Fitting a helical minibinder to a heme-binding protein

The chemical problem at this site was to cover a greasy patch while also suiting its polar rim. The target, a heme-binding protein from Chloroflexota, presented aliphatic, methionine and aromatic side chains, mostly on helices, with arginine, aspartate and glutamine around them. The structures and effects described here were computed, not measured, and real binding may differ.

Target sequence: MEEIMSISLEQAQTAIAASIKKSNELGVKVAIAVLDDRAQIVAIARMDDANFQFLPEAAQGKAMATVLWNGATSGALTERSSMPIFAAVNQMYGGKVIYQQGAVPIMQSGKLVGAIGAGGAASQVDEDIAQAGADAISN

Starting binder, 67 residues: SEEIVELLSELVREFLGSDDKESRDEFHEAFRKFVKKALKADDEEEFEKAMKEFLEELLELRRRRNQ

Predicted starting complex, target first:
């Protein structure tokens, strides 16, 4: 049985670098968070001049939503997030979960190994930036 | 109910903060099972049942760890 179930720091750094490259191509400044399959932060980065308050926390919260909800993008959860279960899970995790577009799952060998989220641009742009990071380390 | 969510929140924080890998693994398996059941719930009764089952499972895991 293989033990590779979680994103390493090296993988998280590779994903963040790819997301930063995408952000620069799109002309925006964001924060990026990579979480493992247990919703723990592996790495988090705030780009220079991404100065709006709480951007790292937003990126983290979106990625938490993705991990906790079995790989659903954080944007796919928004409409359903008014259901009581979503508030309950958020309370269980300290109120840090954010059910807004901008995070995607990281999949390796058909398994959810973590998630990556971005915050600071338009919702779809955040998601595209996160996806570029996920693509760099997915297989 | 509000009481069940409060108890679950305390237990979840306890297990997430554990430095025992086996306890964390068992917690995450139980959590994934709970989420799958809760997403299938069509009404409040089914949702409450899923929460109670999760609570019972976590209480049992904690009891075993404390032995």
């Amino acid at each position: 049985m293989e033990e590779i179930m979680s994103i390493s720091l090296e993988q998280a750094q590779t994903a963040i670098a790819a997301s930063i490259k995408k952000s620069n191509e799109l002309g925006v400044k964001v924060a990026i968070a990579v979480l493992d399959d247990r919703a723990q932060i592996v790495a988090i980065a705030r780009m220079d001049d991404a100065n709006f308050q709480f951007l790292p926390e937003a990126a983290q919260g979106k990625a938490m939503a993705t991990v906790l909800w079995n790989g659903a993008t954080s944007g796919a959860l928004t409409e359903r997030s008014s259901m009581p279960i979503f508030a309950a899970v958020n309370q269980m995790y300290g109120g840090k979960v954010i059910y807004q577009q901008g995070a995607v799952p990281i999949m390796q060998s058909g398994k959810l190994v973590g998630a990556i989220g971005a915050g600071g641009a338009a919702s779809q742009v955040d998601e595209d930036i996160a996806q570029a990071g996920a693509d760099a380390i997915s297989n | 109910s509000e009481e069940i969510v409060e108890l679950l929140s305390e237990l979840v924080r306890e297990f997430l903060g554990s430095d025992d890998k086996e306890s964390r693994d068992e917690f995450h398996e139980a959590f994934r099972k709970f989420v799958k059941k809760a997403l299938k719930a069509d009404d409040e009764e089914e949702f409450e049942k899923a929460m109670k089952e999760f609570l019972e499972e976590l209480l049992e895991l904690r009891r075993r760890r404390n032995q």

The binder had three helices. The first laid Val5, Leu8, Val12 and Leu16 along the target's Ala88, Gln91, Met92 and Tyr93. The second set Phe31, Phe34, Val35 and Leu39 against the hydrophobic patch, while Asp25 and Arg32 paired with the target's Arg38 and Asp37. The third placed Phe47 on the target's Pro84 and Ile85. Each mutant was made from, and compared with, the best design so far, called the baseline.

The first mutant changed valine 12 to isoleucine and leucine 39 to arginine, and predicted binding was much weaker. The binder's Val12 had rested on the target's Met92, and its Leu39 on the target's Trp69, but the mutant had no reliable placement. Crowding on the first helix or a charge in place of leucine could have been responsible.

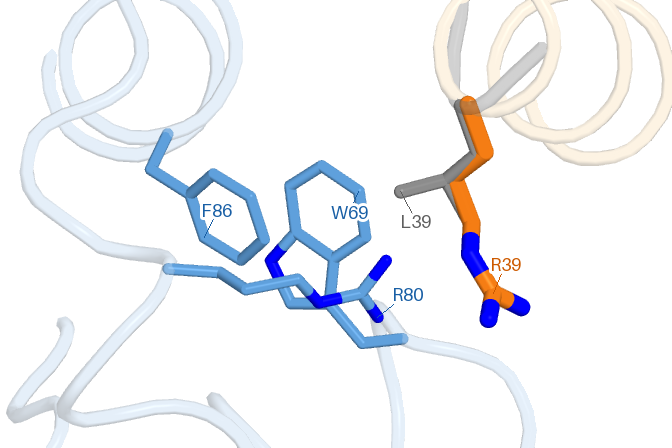
Leucine 39 to arginine, laid onto the earlier pose near the target's Trp69, Arg80 and Phe86, with the old side chain gray, the new one orange and target residues blue. Here and below, any dashes link polar atoms that lie close in one sampled model; the discussion ignores those that don't recur across predictions.

With phenylalanine 34 changed to histidine, computed binding went down. The phenyl ring had covered the target's Ile85 and Met92, whereas histidine kept no consistent contact, although the binder's Met51 now reached the target's Ile85. A smaller, polar ring was probably a poor partner for these nonpolar side chains.

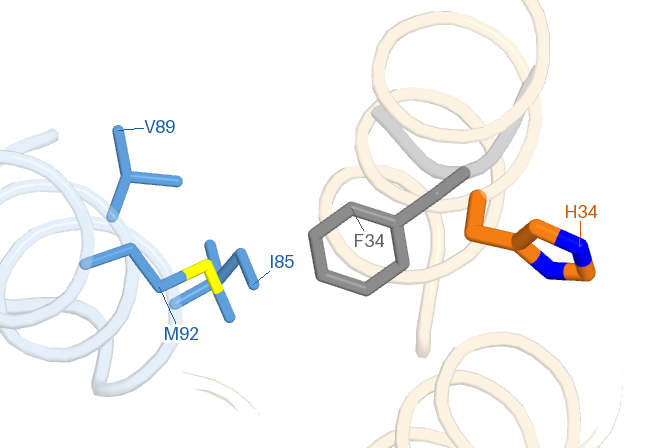
Phenylalanine 34 to histidine, with the target's Ile85, Val89 and Met92.

Swapping leucine 8 to phenylalanine and phenylalanine 47 to tryptophan was predicted to be very harmful. The original side chains had met the target at Met92 and at Pro84 and Ile85, respectively, and the mutant's position became uncertain. Both replacements were bulkier, so either might have disturbed the fit.

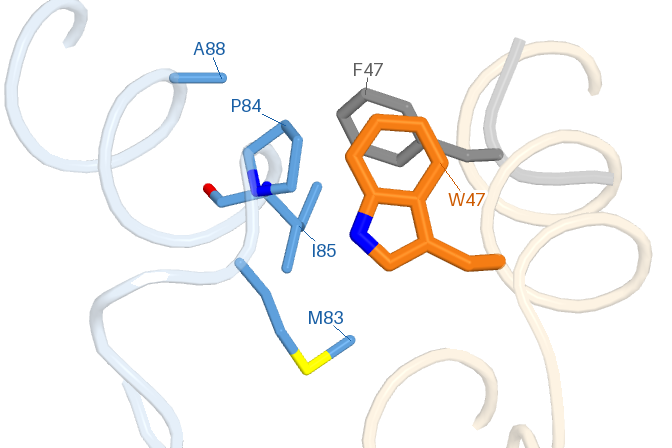
Phenylalanine 47 to tryptophan, with the target's Met83, Pro84, Ile85 and Ala88.

Serine 9 to leucine, paired with histidine 28 to glutamine, was predicted to destabilize the complex severely. On the binder, Ser9 had only grazed the target's Gln91 and Met92, while His28 had lain against the target's Arg38. No dependable pose remained to show whether the added bulk or the missing ring mattered more.

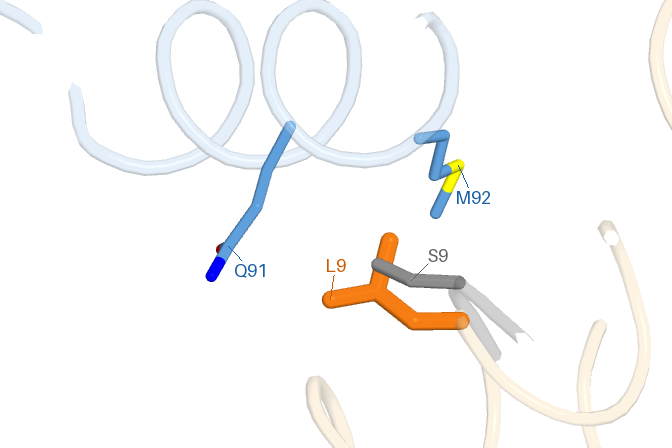
Serine 9 to leucine, with the target's Gln91 and Met92.

When arginine 13 went to methionine, predicted binding was weaker. The arginine had merely brushed the target's Gln91 and Met92, yet the mutant could not be placed with confidence. So faint a contact did not explain the result.

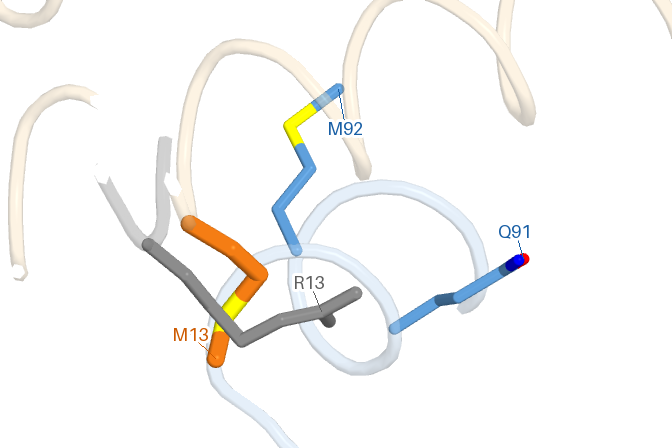
Arginine 13 to methionine, with the target's Gln91 and Met92.

Changing aspartate 25 to serine sent computed binding sharply down. The aspartate had formed a salt bridge with the target's Arg38, and without it there was no well-defined pose. Serine is short and uncharged, which suggested that this charge pair helped locate the second helix.

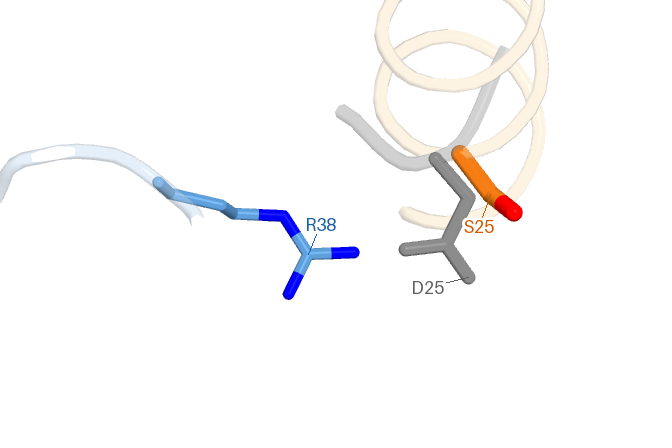
Aspartate 25 to serine, with the target's Arg38.

Another mutant combined leucine 8 to isoleucine with phenylalanine 27 to valine, and predicted binding was far weaker. The binder's Leu8 had leaned on the target's Met92, while its Phe27 had just skimmed the target's Tyr93. The new complex was unresolved; altered branching at one position or lost volume at the other might have unsettled it.

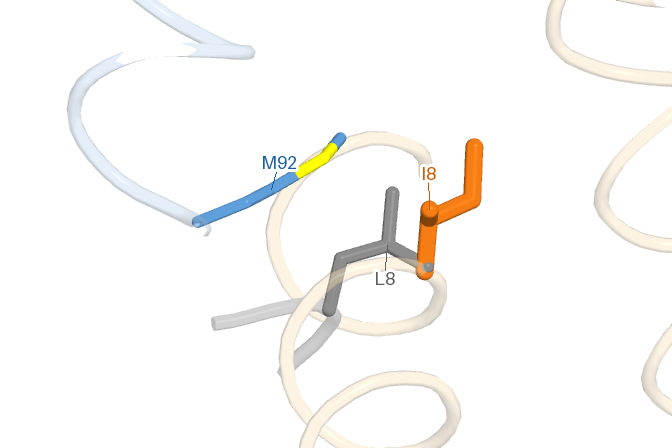
Leucine 8 to isoleucine, with the target's Met92.

Valine 35 to isoleucine was predicted to be helpful. Both residues sat against the target's Trp69, and the extra carbon plausibly filled the space beside the indole better. The binder's Phe34 also gained contact with the target's Val89, while its Arg32 lost the salt bridge to the target's Asp37. This mutant became the baseline.

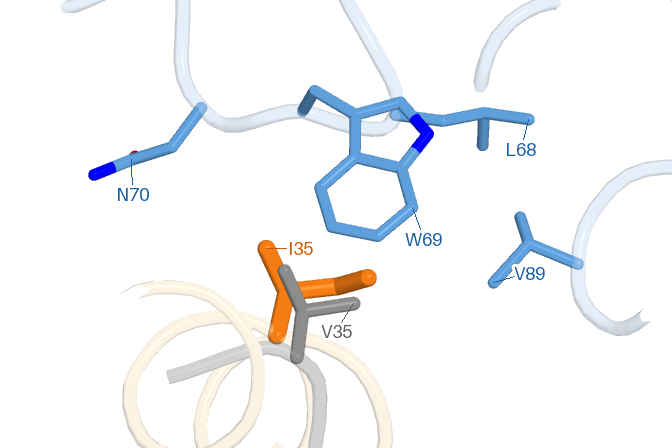
Valine 35 to isoleucine, with the target's Leu68, Trp69, Asn70 and Val89.

For phenylalanine 31 to leucine, computed binding fell steeply. The ring had spanned the target's Leu68 and Tyr93, and the leucine mutant found no convincing position. Since leucine is also hydrophobic, the reach or flat face of phenylalanine was probably what counted.

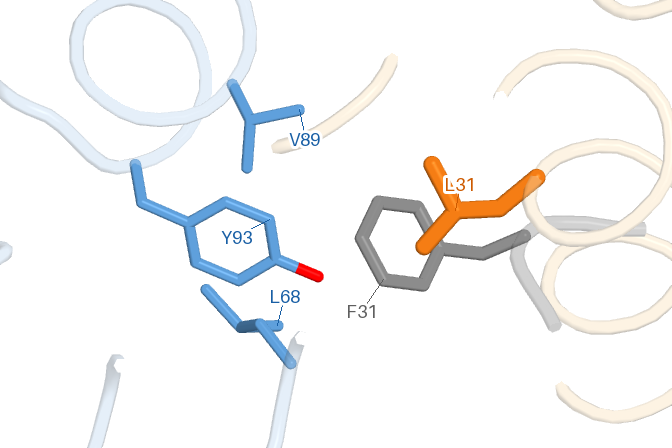
Phenylalanine 31 to leucine, with the target's Leu68, Val89 and Tyr93.

The swap of valine 12 to methionine was predicted to be strongly harmful. Methionine kept the contact with the target's Met92 and extended to its Tyr93. The binder's Arg32 recovered its bridge to the target's Asp37 but also approached the like-charged Arg38. These contacts offered no clear explanation, though a long, flexible side chain may have fitted less well than compact valine.

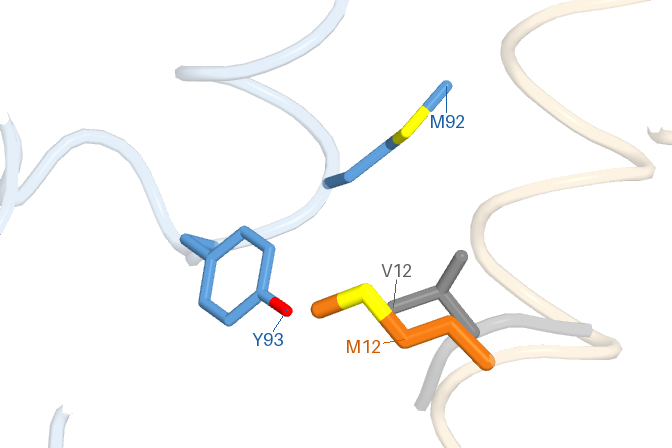
Valine 12 to methionine, with the target's Met92 and Tyr93.

With valine 5 to threonine and phenylalanine 47 to histidine together, predicted binding was much stronger. Threonine retained valine's contacts with the target's Ala88 and Gln91, while histidine held on to the target's Ile85 and exchanged Pro84 for Met83. The binder's Arg32 regained its bridge to the target's Asp37, although it and the binder's Arg24 now lay near the target's Arg38, another positive charge. More polar side chains may have suited the margin of the patch, but neither swap could be credited alone. Both entered the baseline.

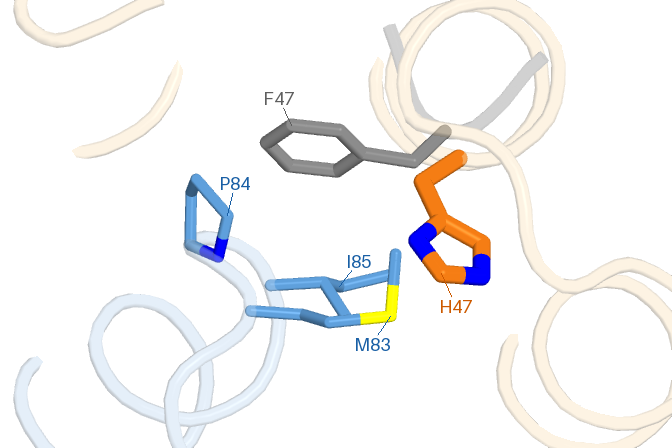
Phenylalanine 47 to histidine, with the target's Met83, Pro84 and Ile85.

Valine 12 to proline and glutamate 44 to lysine were jointly predicted to destabilize the complex. Proline still touched the target's Met92, but lysine only grazed the target's Met83, where glutamate had rested on Pro84. The binder's Phe31 and Met51 gained contact with the target's Met92, while its Thr5 left Ala88 and Gln91 of the target and its Asp42 lost a salt bridge to the target's Arg80. Proline may have distorted the first helix, though the charge reversal could also have contributed.

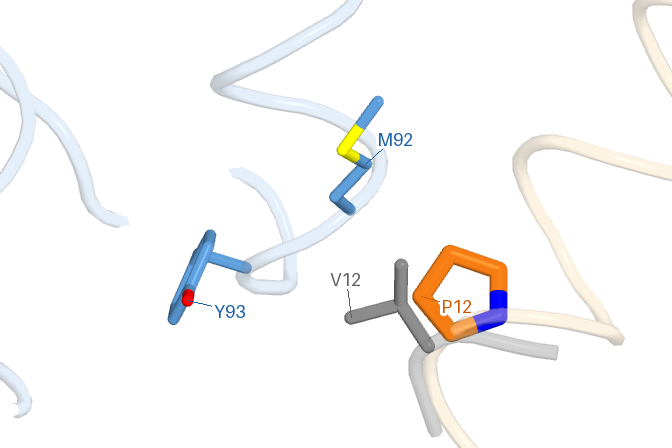
Valine 12 to proline, with the target's Met92 and Tyr93.

Changing glutamate 2 to glutamine and alanine 38 to valine left computed binding about level. Glutamine came faintly into contact with the target's Gln91. Valine added the target's Ile85 to alanine's contact with Trp69, and the binder's Val12 reached the target's Tyr93. There seemed to be room for this extra packing but little reward, and the baseline stayed.

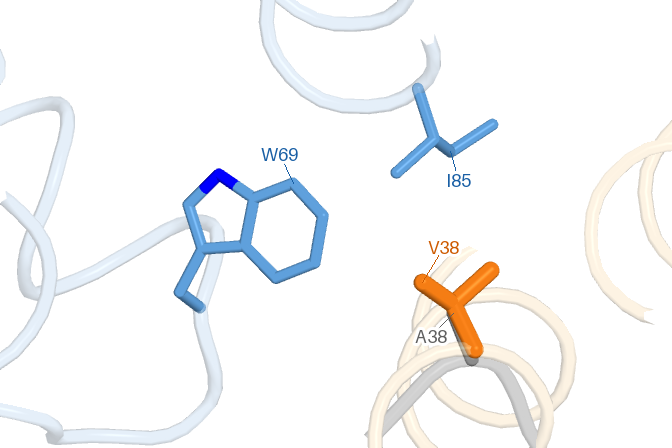
Alanine 38 to valine, with the target's Trp69 and Ile85.

Histidine 47 to tyrosine made predicted binding much weaker. Tyrosine lay on the target's Pro84 and Ile85, as phenylalanine once had, and gave up Met83. The binder's Asp42 lost its bridge to the target's Arg80, while its Arg24 and Arg32 moved clear of the target's Arg38. This single swap suggested that the smaller ring fitted here better, and made histidine a plausible contributor to the earlier gain.

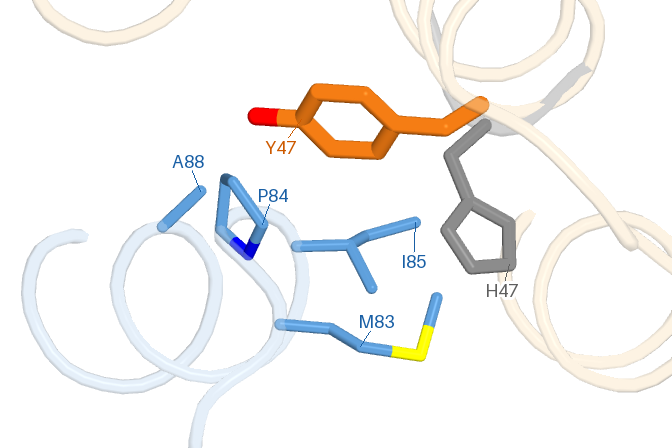
Histidine 47 to tyrosine, with the target's Met83, Pro84, Ile85 and Ala88.

Glutamate 2 to glutamine, this time with glutamate 44 to aspartate, was predicted to be harmless but no real help. Glutamine made a hydrogen bond to the target's Gln91, aspartate stayed on the target's Pro84, and the binder's Val12 again reached the target's Tyr93. An exposed hydrogen bond competes with water, which may be why it bought so little. Neither swap was kept.

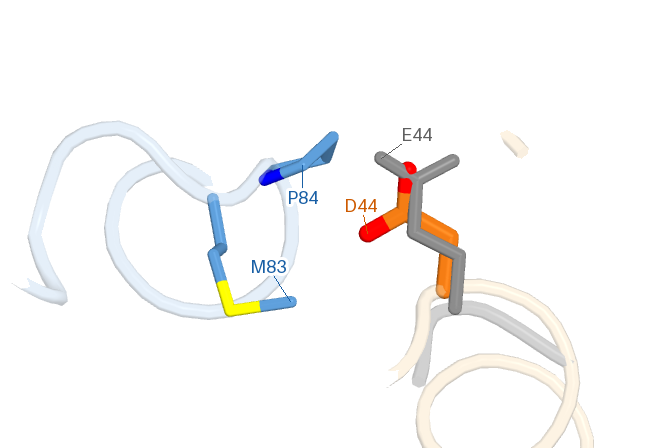
Glutamate 44 to aspartate, with the target's Met83 and Pro84.

Computed binding hardly moved when glutamate 44 to aspartate was paired with glutamate 60 to alanine. The shorter acid still met the target's Pro84, and binder position 60 had no lasting target contact in either form. The binder's Asp42 lost its bridge to the target's Arg80, so that loss alone seemed unlikely to explain the declines it had accompanied. The baseline was unchanged.

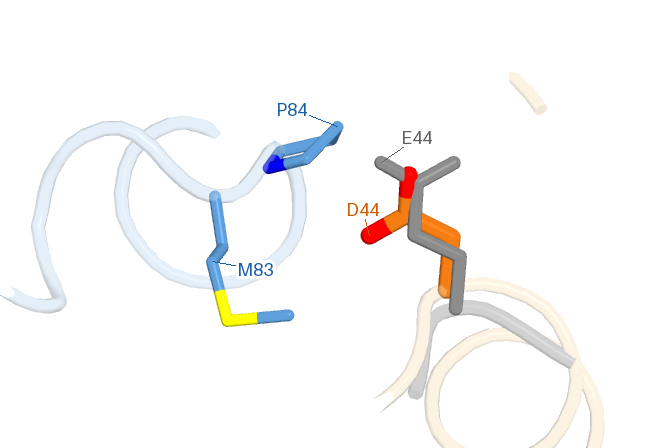
Glutamate 44 to aspartate, with the target's Met83 and Pro84.

Leucine 8 to isoleucine, on its own, left predicted binding essentially the same. Isoleucine took over the contact with the target's Met92, and the binder's Met51 joined it there. This cast suspicion on the loss of the binder's Phe27 in the earlier double mutant, although the baseline had changed in between. Leucine was retained.

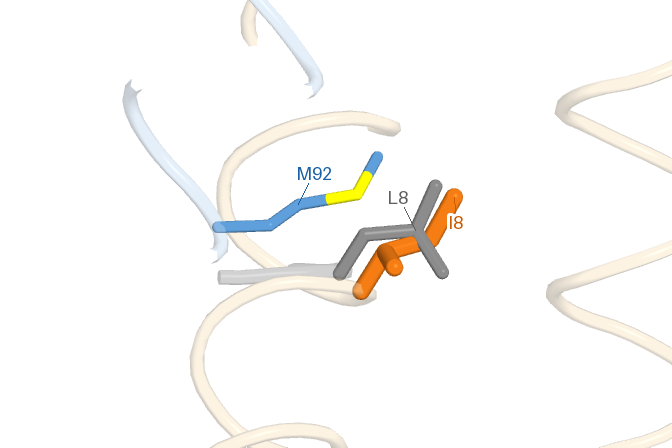
Leucine 8 to isoleucine, with the target's Met92.

Leucine 16 to tyrosine with histidine 47 to lysine was predicted to destabilize the complex greatly. Tyrosine kept leucine's contact with the target's Tyr93, reached its Gln40 and hydrogen-bonded to the backbone of its Arg38 and Ala39. Lysine touched the target's Met83 and Ile85, as histidine had, while the bridge from the binder's Asp42 to the target's Arg80 disappeared. The richer contacts did not account for the outcome; a charge beside nonpolar residues may have been costly, but so might the bulkier tyrosine.

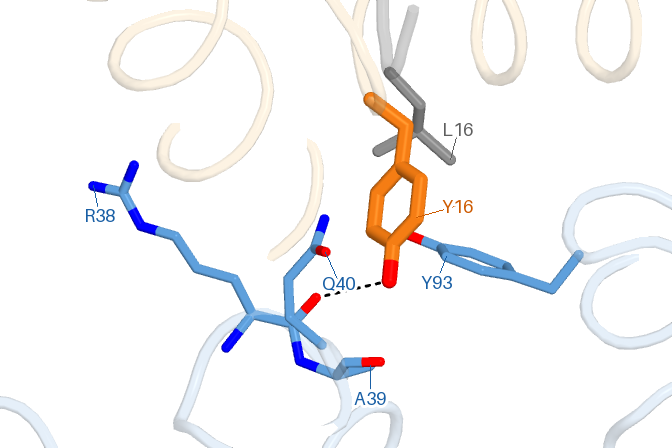
Leucine 16 to tyrosine, with the target's Arg38, Ala39, Gln40 and Tyr93.

Serine 9 to threonine made no appreciable difference to computed binding. The added methyl group turned a glancing contact with the target's Gln91 and Met92 into proper packing, apparently too small a change to matter, and it was not carried forward.

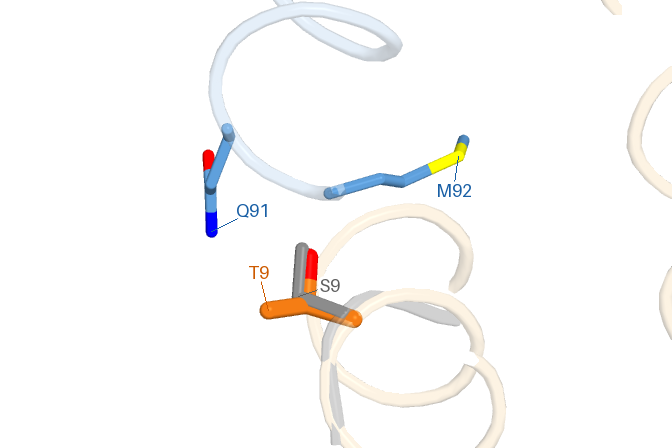
Serine 9 to threonine, with the target's Gln91 and Met92.

The best design overall carried valine 5 to threonine, valine 35 to isoleucine and phenylalanine 47 to histidine. Its predicted binding was far stronger than that of the starting binder, and its interface was modelled with confidence.

Final binder: SEEITELLSELVREFLGSDDKESRDEFHEAFRKFIKKALKADDEEEHEKAMKEFLEELLELRRRRNQ

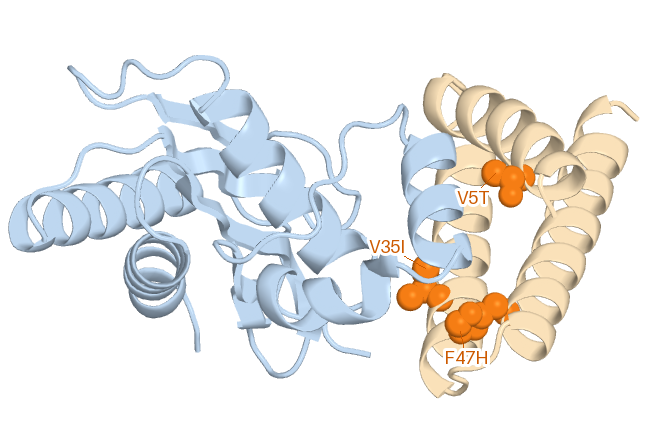
The final complex, with the target pale blue, the binder pale orange and side chains that differ from the start as orange spheres.

For this target, the predictions favored a closely fitted hydrophobic center. They preferred phenylalanine at binder positions 31 and 34, over the target's Leu68, Ile85, Val89, Met92 and Tyr93, and isoleucine at binder position 35 against the target's Trp69. Along the first helix, the best design used modest aliphatic side chains, with leucine or isoleucine at 8 and valine at 12 facing the target's Met92. At the rim, the predictions favored aspartate at binder position 25 opposite the target's Arg38, retention of the binder's Arg13, and histidine at 47 by the target's Met83 and Ile85, in company with threonine at 5.

They argued against leucine at binder position 31, histidine at 34, methionine at 12 and tyrosine at 47. Proline in the first helix and new positive charges at binder positions 39, 44 or 47 were also suspect, though seen only alongside other swaps. Extra peripheral contacts brought little predicted benefit by themselves; shape and polarity matched to each part of the patch appeared to matter more.